# Substitutions in a minibinder against a pentapeptide repeat protein

The target is a pentapeptide repeat-containing protein from Enterobacteriaceae.

Target sequence: LPPSFMERDGDIIKGFNFSNSKFTYSDISHLHFDECRFTYSTLSDVVCSNTKFSSSDMNEVFLQYSMTTQQQPSFIDTTLKNTLI

Starting binder: NKYMKRIKKINGIFRQALRDLANNTDDPEAKKLIKKVQNELEDALEDAKKKAKKGVDDVEVYEDYMEDVYKIIEKYKDDLNKVYDKVDKKRQ

Folding the sequences together gives this model.
Amino acid sequence: LPPSFMERDGDIIKGFNFSNSKFTYSDISHLHFDECRFTYSTLSDVVCSNTKFSSSDMNEVFLQYSMTTQQQPSFIDTTLKNTLI
Amino acid sequence: NKYMKRIKKINGIFRQALRDLANNTDDPEAKKLIKKVQNELEDALEDAKKKAKKGVDDVEVYEDYMEDVYKIIEKYKDDLNKVYDKVDKKRQ
């Protein structure tokens, strides 16, 4: 079995709506959110090492990294209007 | 077991999102839908735990769990989006 199949560098969550949610103290590290919506969500003290957001709506979000986050998340083709990071 | 930790992390994220959605709506039919989705996701987690206890290969347990989750999301995606749209309009 190829290592990428058994040891994926990220898990893809595609097309899900996470708006109006509070993920305080949540661990979202190494997850890839593709085509997801987070509008009006609070991500306070989240562990987001190597978290990826692609083609996602992150407008009106409060995002605060946990002190234990080792590598910042990446945002690709993702809207961040009125979002505090 | 690193795969079980990943499964629990993913389950926790969906559980929190659905709990918040249920708290953001007053519609009894929406709450009923959300509870049904929550129950199916919890069943998927419990199935993963049972497979791990029986010694099923860790990668297979993870892949089966993810397949179950994707099927659940697709099954309810349109209905859940209607609930989210209503919540978003109320907020504006």

Every structure and outcome here reflects a computational prediction of the interface, not a laboratory measurement.

## N24→H/N81→L

What happens when N24 in helix 1 becomes histidine and N81 in helix 3 becomes leucine?

The pair is predicted to be damaging, so the starting binder remains the incumbent, the best design so far. H24 rests against target N20 but loses the hydrogen bond to its backbone, while L81 gives up a marginal contact with target N17. Binder Q16 also loses its backbone bond to target K22, so poorer polar anchoring may be responsible.

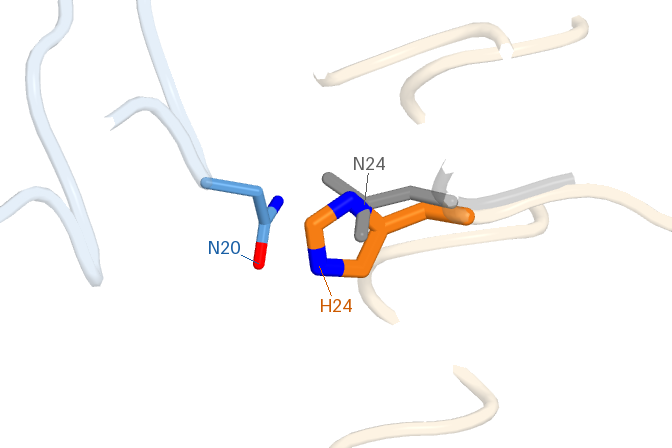
N24→H beside target N20, with the old side chain gray, the new one orange and the target blue. These views use one predicted model apiece and draw its polar contacts as dashes; the discussion ignores those that don't recur across predictions.

## R6→Y/D20→R

How does helix 1 fare with tyrosine at 6 and arginine at 20?

These substitutions are predicted to be damaging and are dropped. Y6 reaches target P2, F5, H30 and L31 but forfeits the salt bridge to target D11. R20 bonds to the backbone of target N20 instead of K22, and binder N24 loses its own bond there. The added packing apparently cannot repay these losses.

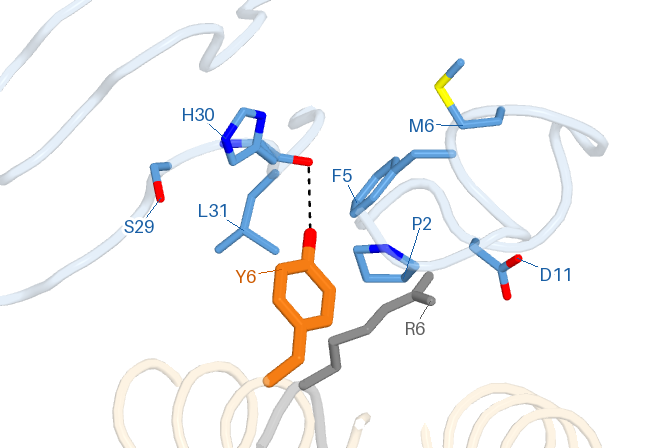
R6→Y with target P2, F5, D11, H30 and L31.

## D20→E

Does lengthening the acid at binder position 20 matter?

Yes, it is predicted to be damaging, and D20 stays. Glutamate lies against target S21 and K22 without hydrogen bonding to the K22 backbone. Aspartate's shorter reach seems to suit that bond, which arginine also loses.

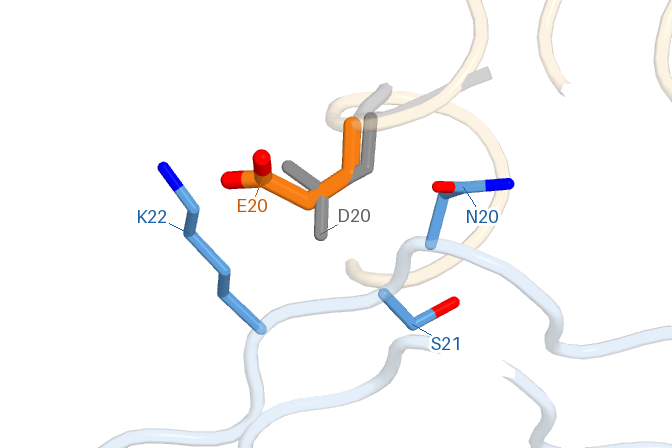
D20→E near target N20, S21 and K22.

## Y84→S

What follows from shrinking Y84 in helix 3 to serine?

The substitution is predicted to be advantageous, making this design the incumbent. Tyrosine leans on target N17 and bonds to its backbone, whereas serine hydrogen bonds to the side chains of target N17 and S19. The smaller residue may let the helices settle differently, since binder I13, L18 and N81 gain contacts with target F23, F16 and N17, respectively.

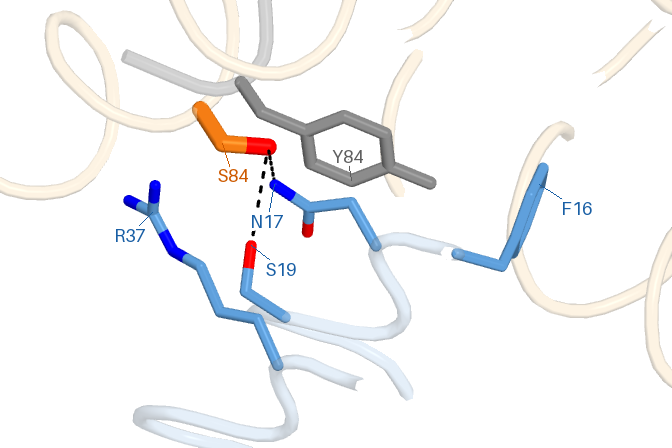
Y84→S with target F16, N17, S19 and R37.

## E63→M/Y70→F

How does helix 3 respond when E63 becomes methionine and Y70 becomes phenylalanine?

Together they are predicted to be tolerated, leaving the incumbent in place. Position 63 only grazes the target with either residue. F70 lacks the hydroxyl that bonds to the backbone of target I12, suggesting that this bond is dispensable.

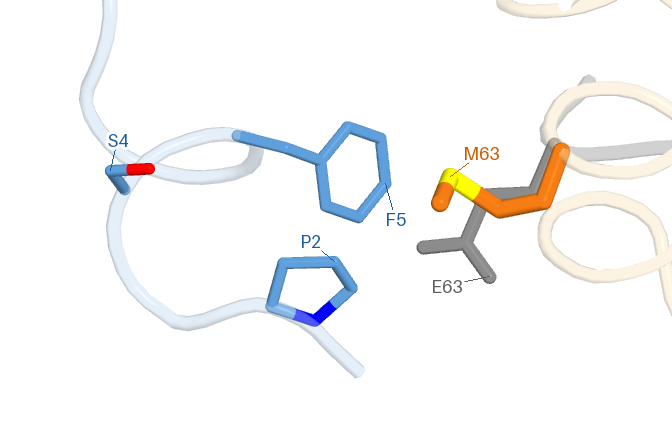
E63→M near target P2, S4 and F5.

## N81→D

What does exchanging amide for acid do at binder position 81?

It is predicted to be tolerated, with no real gain, so N81 remains. The similarly shaped aspartate preserves the hydrogen bond to target N17.

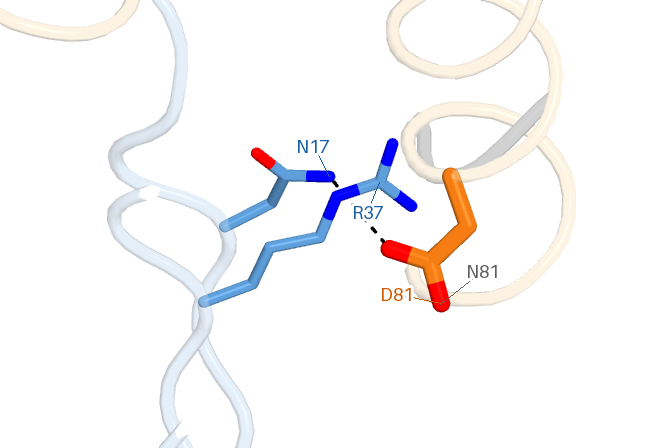
N81→D with target N17 and R37.

## S84→L/R91→D

How do leucine at 84 and aspartate at 91 perform in helix 3?

The combination is predicted to be damaging and is set aside. L84 replaces hydrogen bonding to target N17 and S19 with simple packing. D91 abandons arginine's contacts with target N20 and Y40, and binder D88 loses its bond to target T39. Either substitution could be costly on this polar patch.

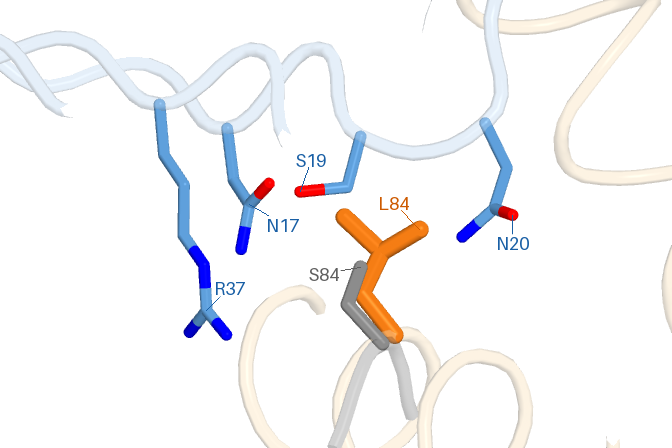
S84→L among target N17, S19, N20 and R37.

## I73→F/D88→L

What if helix 3 carries phenylalanine at 73 and leucine at 88?

The incumbent holds, as the pair is predicted to be damaging. F73 touches target F16, just as isoleucine does. L88 lies against target S19, T39 and Y40 but cannot reproduce aspartate's hydrogen bonds to target N20 and T39 or its salt bridge to R37. That loss is a plausible cause, though it is not isolated.

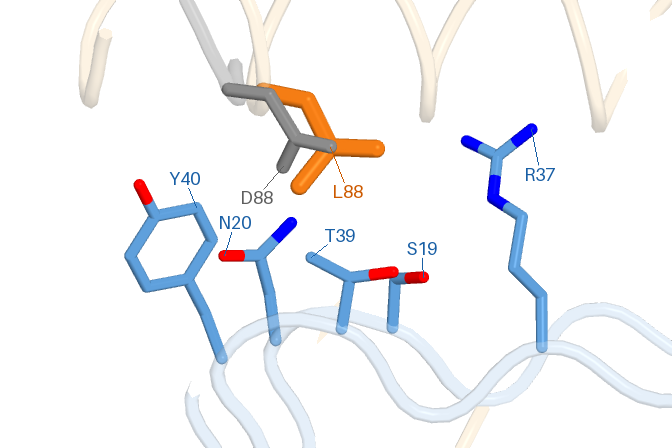
D88→L with target S19, N20, R37, T39 and Y40.

## Q16→L

How does leucine compare with glutamine at position 16 of helix 1?

Leucine is predicted to be tolerated but is not adopted. Both residues lie against target F23, so contact with the ring may matter more here than polarity.

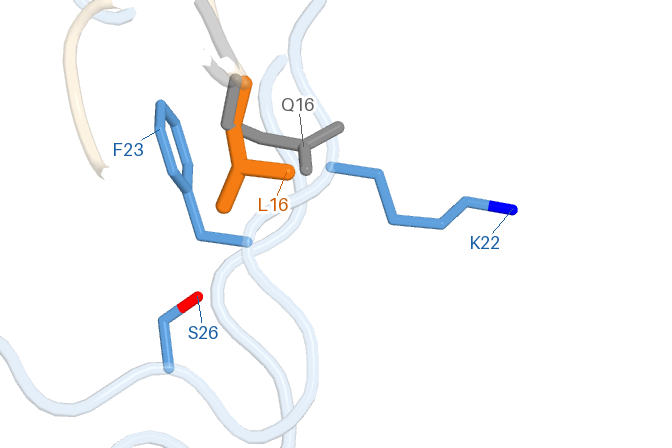
Q16→L beside target K22, F23 and S26.

## R6→D

What comes of reversing the charge at binder position 6?

The reversal is predicted to be damaging, and R6 is retained. Aspartate touches target F5 but loses the salt bridge to target D11 and the backbone bond to target M6. As with tyrosine, removing a positive charge beside an acidic loop probably hurts.

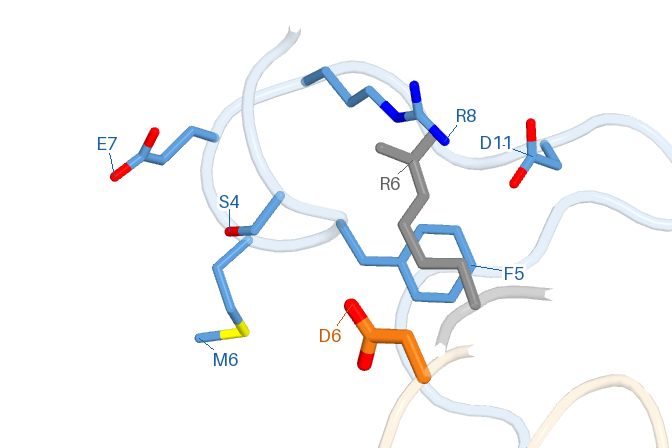
R6→D with target F5, M6, E7 and D11.

## A17→L

What is the effect of enlarging A17 in helix 1 to leucine?

It is predicted to be severely damaging, so alanine stays. Leucine reaches target F16 as well as F18, but binder L18 loses target F16, and binder K9 and Y70 lose contacts farther away. The extra bulk may wedge the helix out of position.

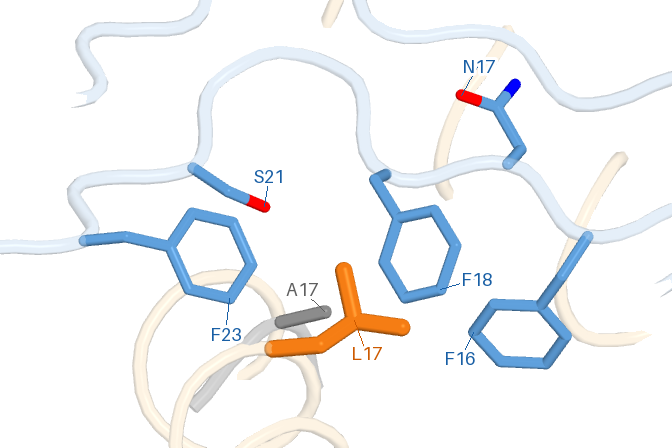
A17→L facing target F16, F18 and F23.

## F14→L/Q92→H

Where do leucine at 14 in helix 1 and histidine at the C-terminus leave the design?

Predicted to be advantageous, both join the incumbent. L14 keeps phenylalanine's hydrophobic contacts with target I13, F16 and F18. Unlike the unengaged glutamine, H92 hydrogen bonds to target N20 and rests on Y40, while binder R91 gives up its packing there. Neither substitution can be credited alone.

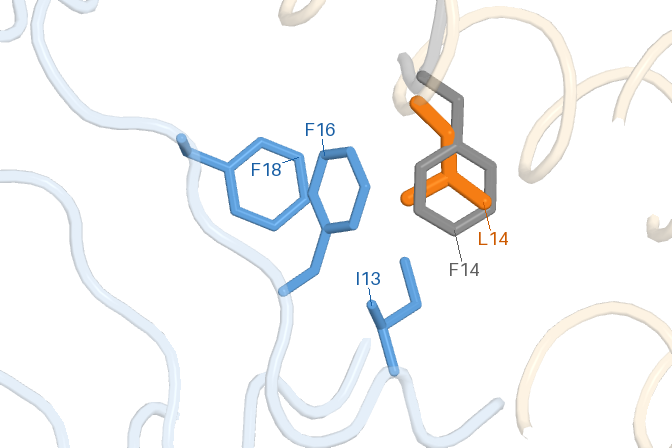
F14→L with target I13, F16 and F18.

## A17→T/Y62→D

What results from threonine at 17 together with aspartate at 62 in helix 3?

This pairing is predicted to be damaging and goes no further. T17 adds contact with target F16, as leucine does. D62 replaces a hydrogen bond to target D11 with a nearby like charge. Crowding, repulsion or both may be at work.

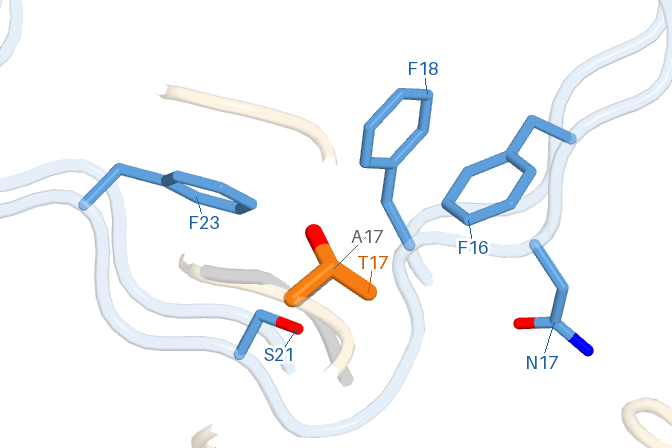
A17→T near target F16, F18 and F23.

## I13→V/D88→S

How does the binder fare with valine at 13 in helix 1 and serine at 88 in helix 3?

The substitutions are predicted to be advantageous and are carried forward. V13 keeps target F18 and F23 and adds F33. S88 loses the salt bridge to target R37 but retains the bond to N20 and contact with Y40, while binder V87 gains target N20. Smaller residues may fit more snugly, though their contributions cannot be separated.

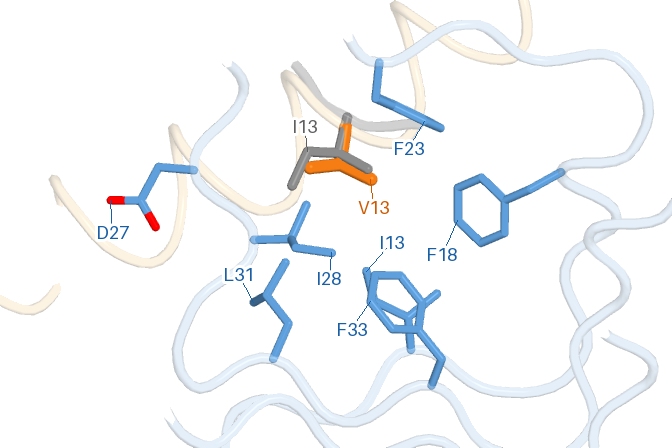
I13→V among target F18, F23, L31 and F33.

## A17→I

What does isoleucine do at binder position 17?

It is predicted to be severely damaging, and the incumbent stands. Alanine sits against target F18, but with isoleucine no reliable binding arrangement emerges, leaving no contacts to interpret. Alongside leucine and threonine, it suggests that space here is tight.

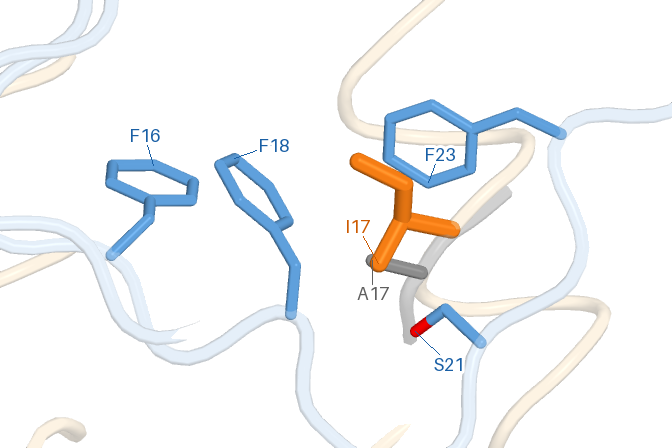
A17→I with target F16, F18, S21 and F23.

## R15→M

Does replacing R15 in helix 1 with methionine make a difference?

Hardly any: it is predicted to be tolerated, and R15 stays. Neither side chain engages the target consistently, which probably explains the indifference.

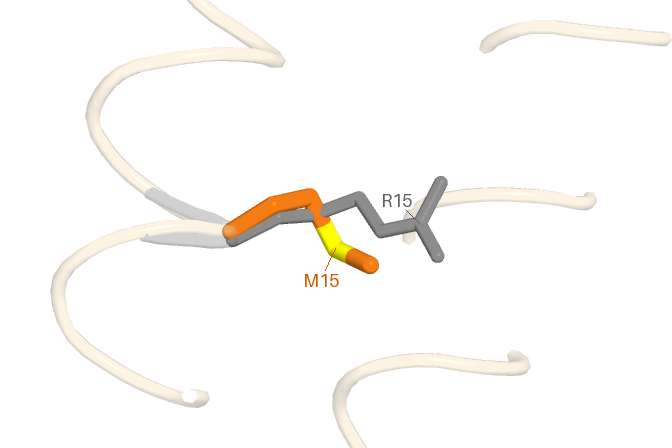
R15→M, with no target residue near enough to be drawn.

## K9→E

What happens when K9 in helix 1 becomes glutamate?

This charge reversal is predicted to be damaging and is discarded. Lysine forms a salt bridge with target D27, hydrogen bonds to target S29 and touches target L31. Glutamate loses these contacts and likely repels D27, while binder V13 parts from target F18 and F23.

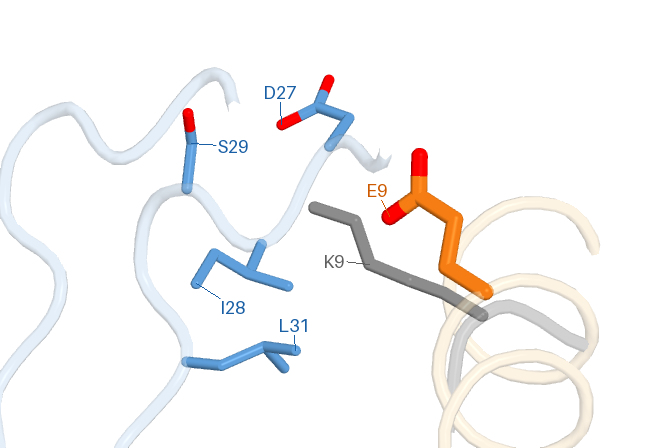
K9→E beside target D27, I28, S29 and L31.

## M66→K

How does lysine compare with methionine at position 66 of helix 3?

Lysine is predicted to be advantageous and enters the incumbent. Methionine only brushes target I12, whereas lysine hydrogen bonds to the backbone of target R8 and G10. Its amine seems well suited to this loop's carbonyls, outweighing the loss of binder Y70's bond to target I12.

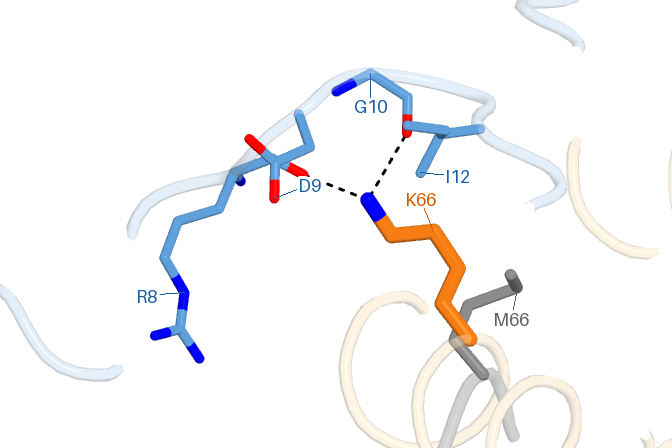
M66→K with target R8, D9, G10 and I12.

## N81→Q

What does a longer amide do at binder position 81?

Glutamine is predicted to be damaging, so N81 is kept. The hydrogen bond to target N17 survives, yet distant binder residues E63 and K66 lose contacts with target R8. The local contacts do not explain this result.

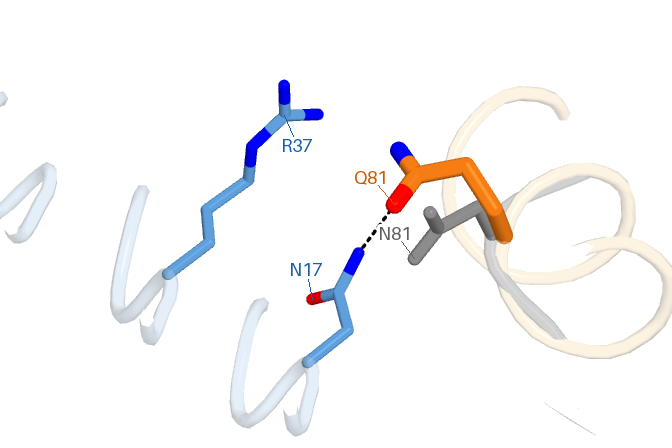
N81→Q near target N17 and R37.

## What the target wants from a binder

The best design carries I13→V/F14→L/M66→K/Y84→S/D88→S/Q92→H and is predicted to be far better than the start, with a confidently modelled interface.

Final sequence: NKYMKRIKKINGVLRQALRDLANNTDDPEAKKLIKKVQNELEDALEDAKKKAKKGVDDVEVYEDYKEDVYKIIEKYKDDLNKVSDKVSKKRH

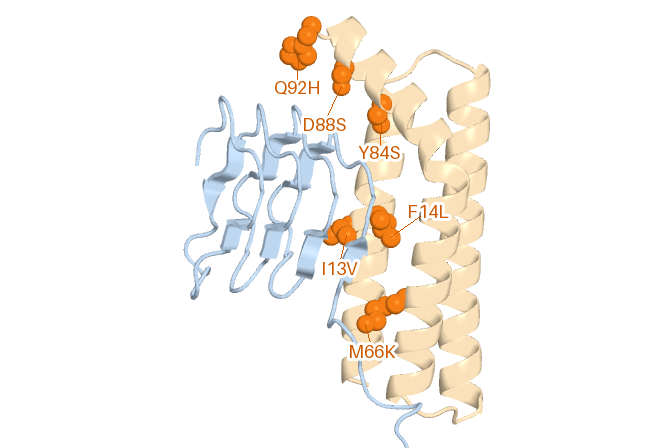
The final complex, with the target pale blue, the binder pale orange and the substituted side chains as orange spheres.

The predictions favor compact hydrophobic residues on helix 1 against target F16, F18 and F23: valine at 13, leucine at 14 and especially alanine at 17, where every design with a larger residue fares worse. Around this core, they favor positive charges at binder 6 and 9, facing target D11 and D27, and a short aspartate at 20 for the backbone of target K22.

Along helix 3 and the C-terminus, they favor hydrogen bonding side chains. Binder Y62 and K66 engage the target loop from R8 to D11, a short asparagine or aspartate at 81 meets target N17, and serine suits 84. Binder S88, R91 and H92 cover target N20 and Y40.

Binder positions 15, 16, 63 and 70 appear more forgiving of the substitutions tried. The predictions argue against bulk at 17, acids at 6, 9 or 62, and designs that trade hydrogen bonds at 84 or 88 for leucine packing.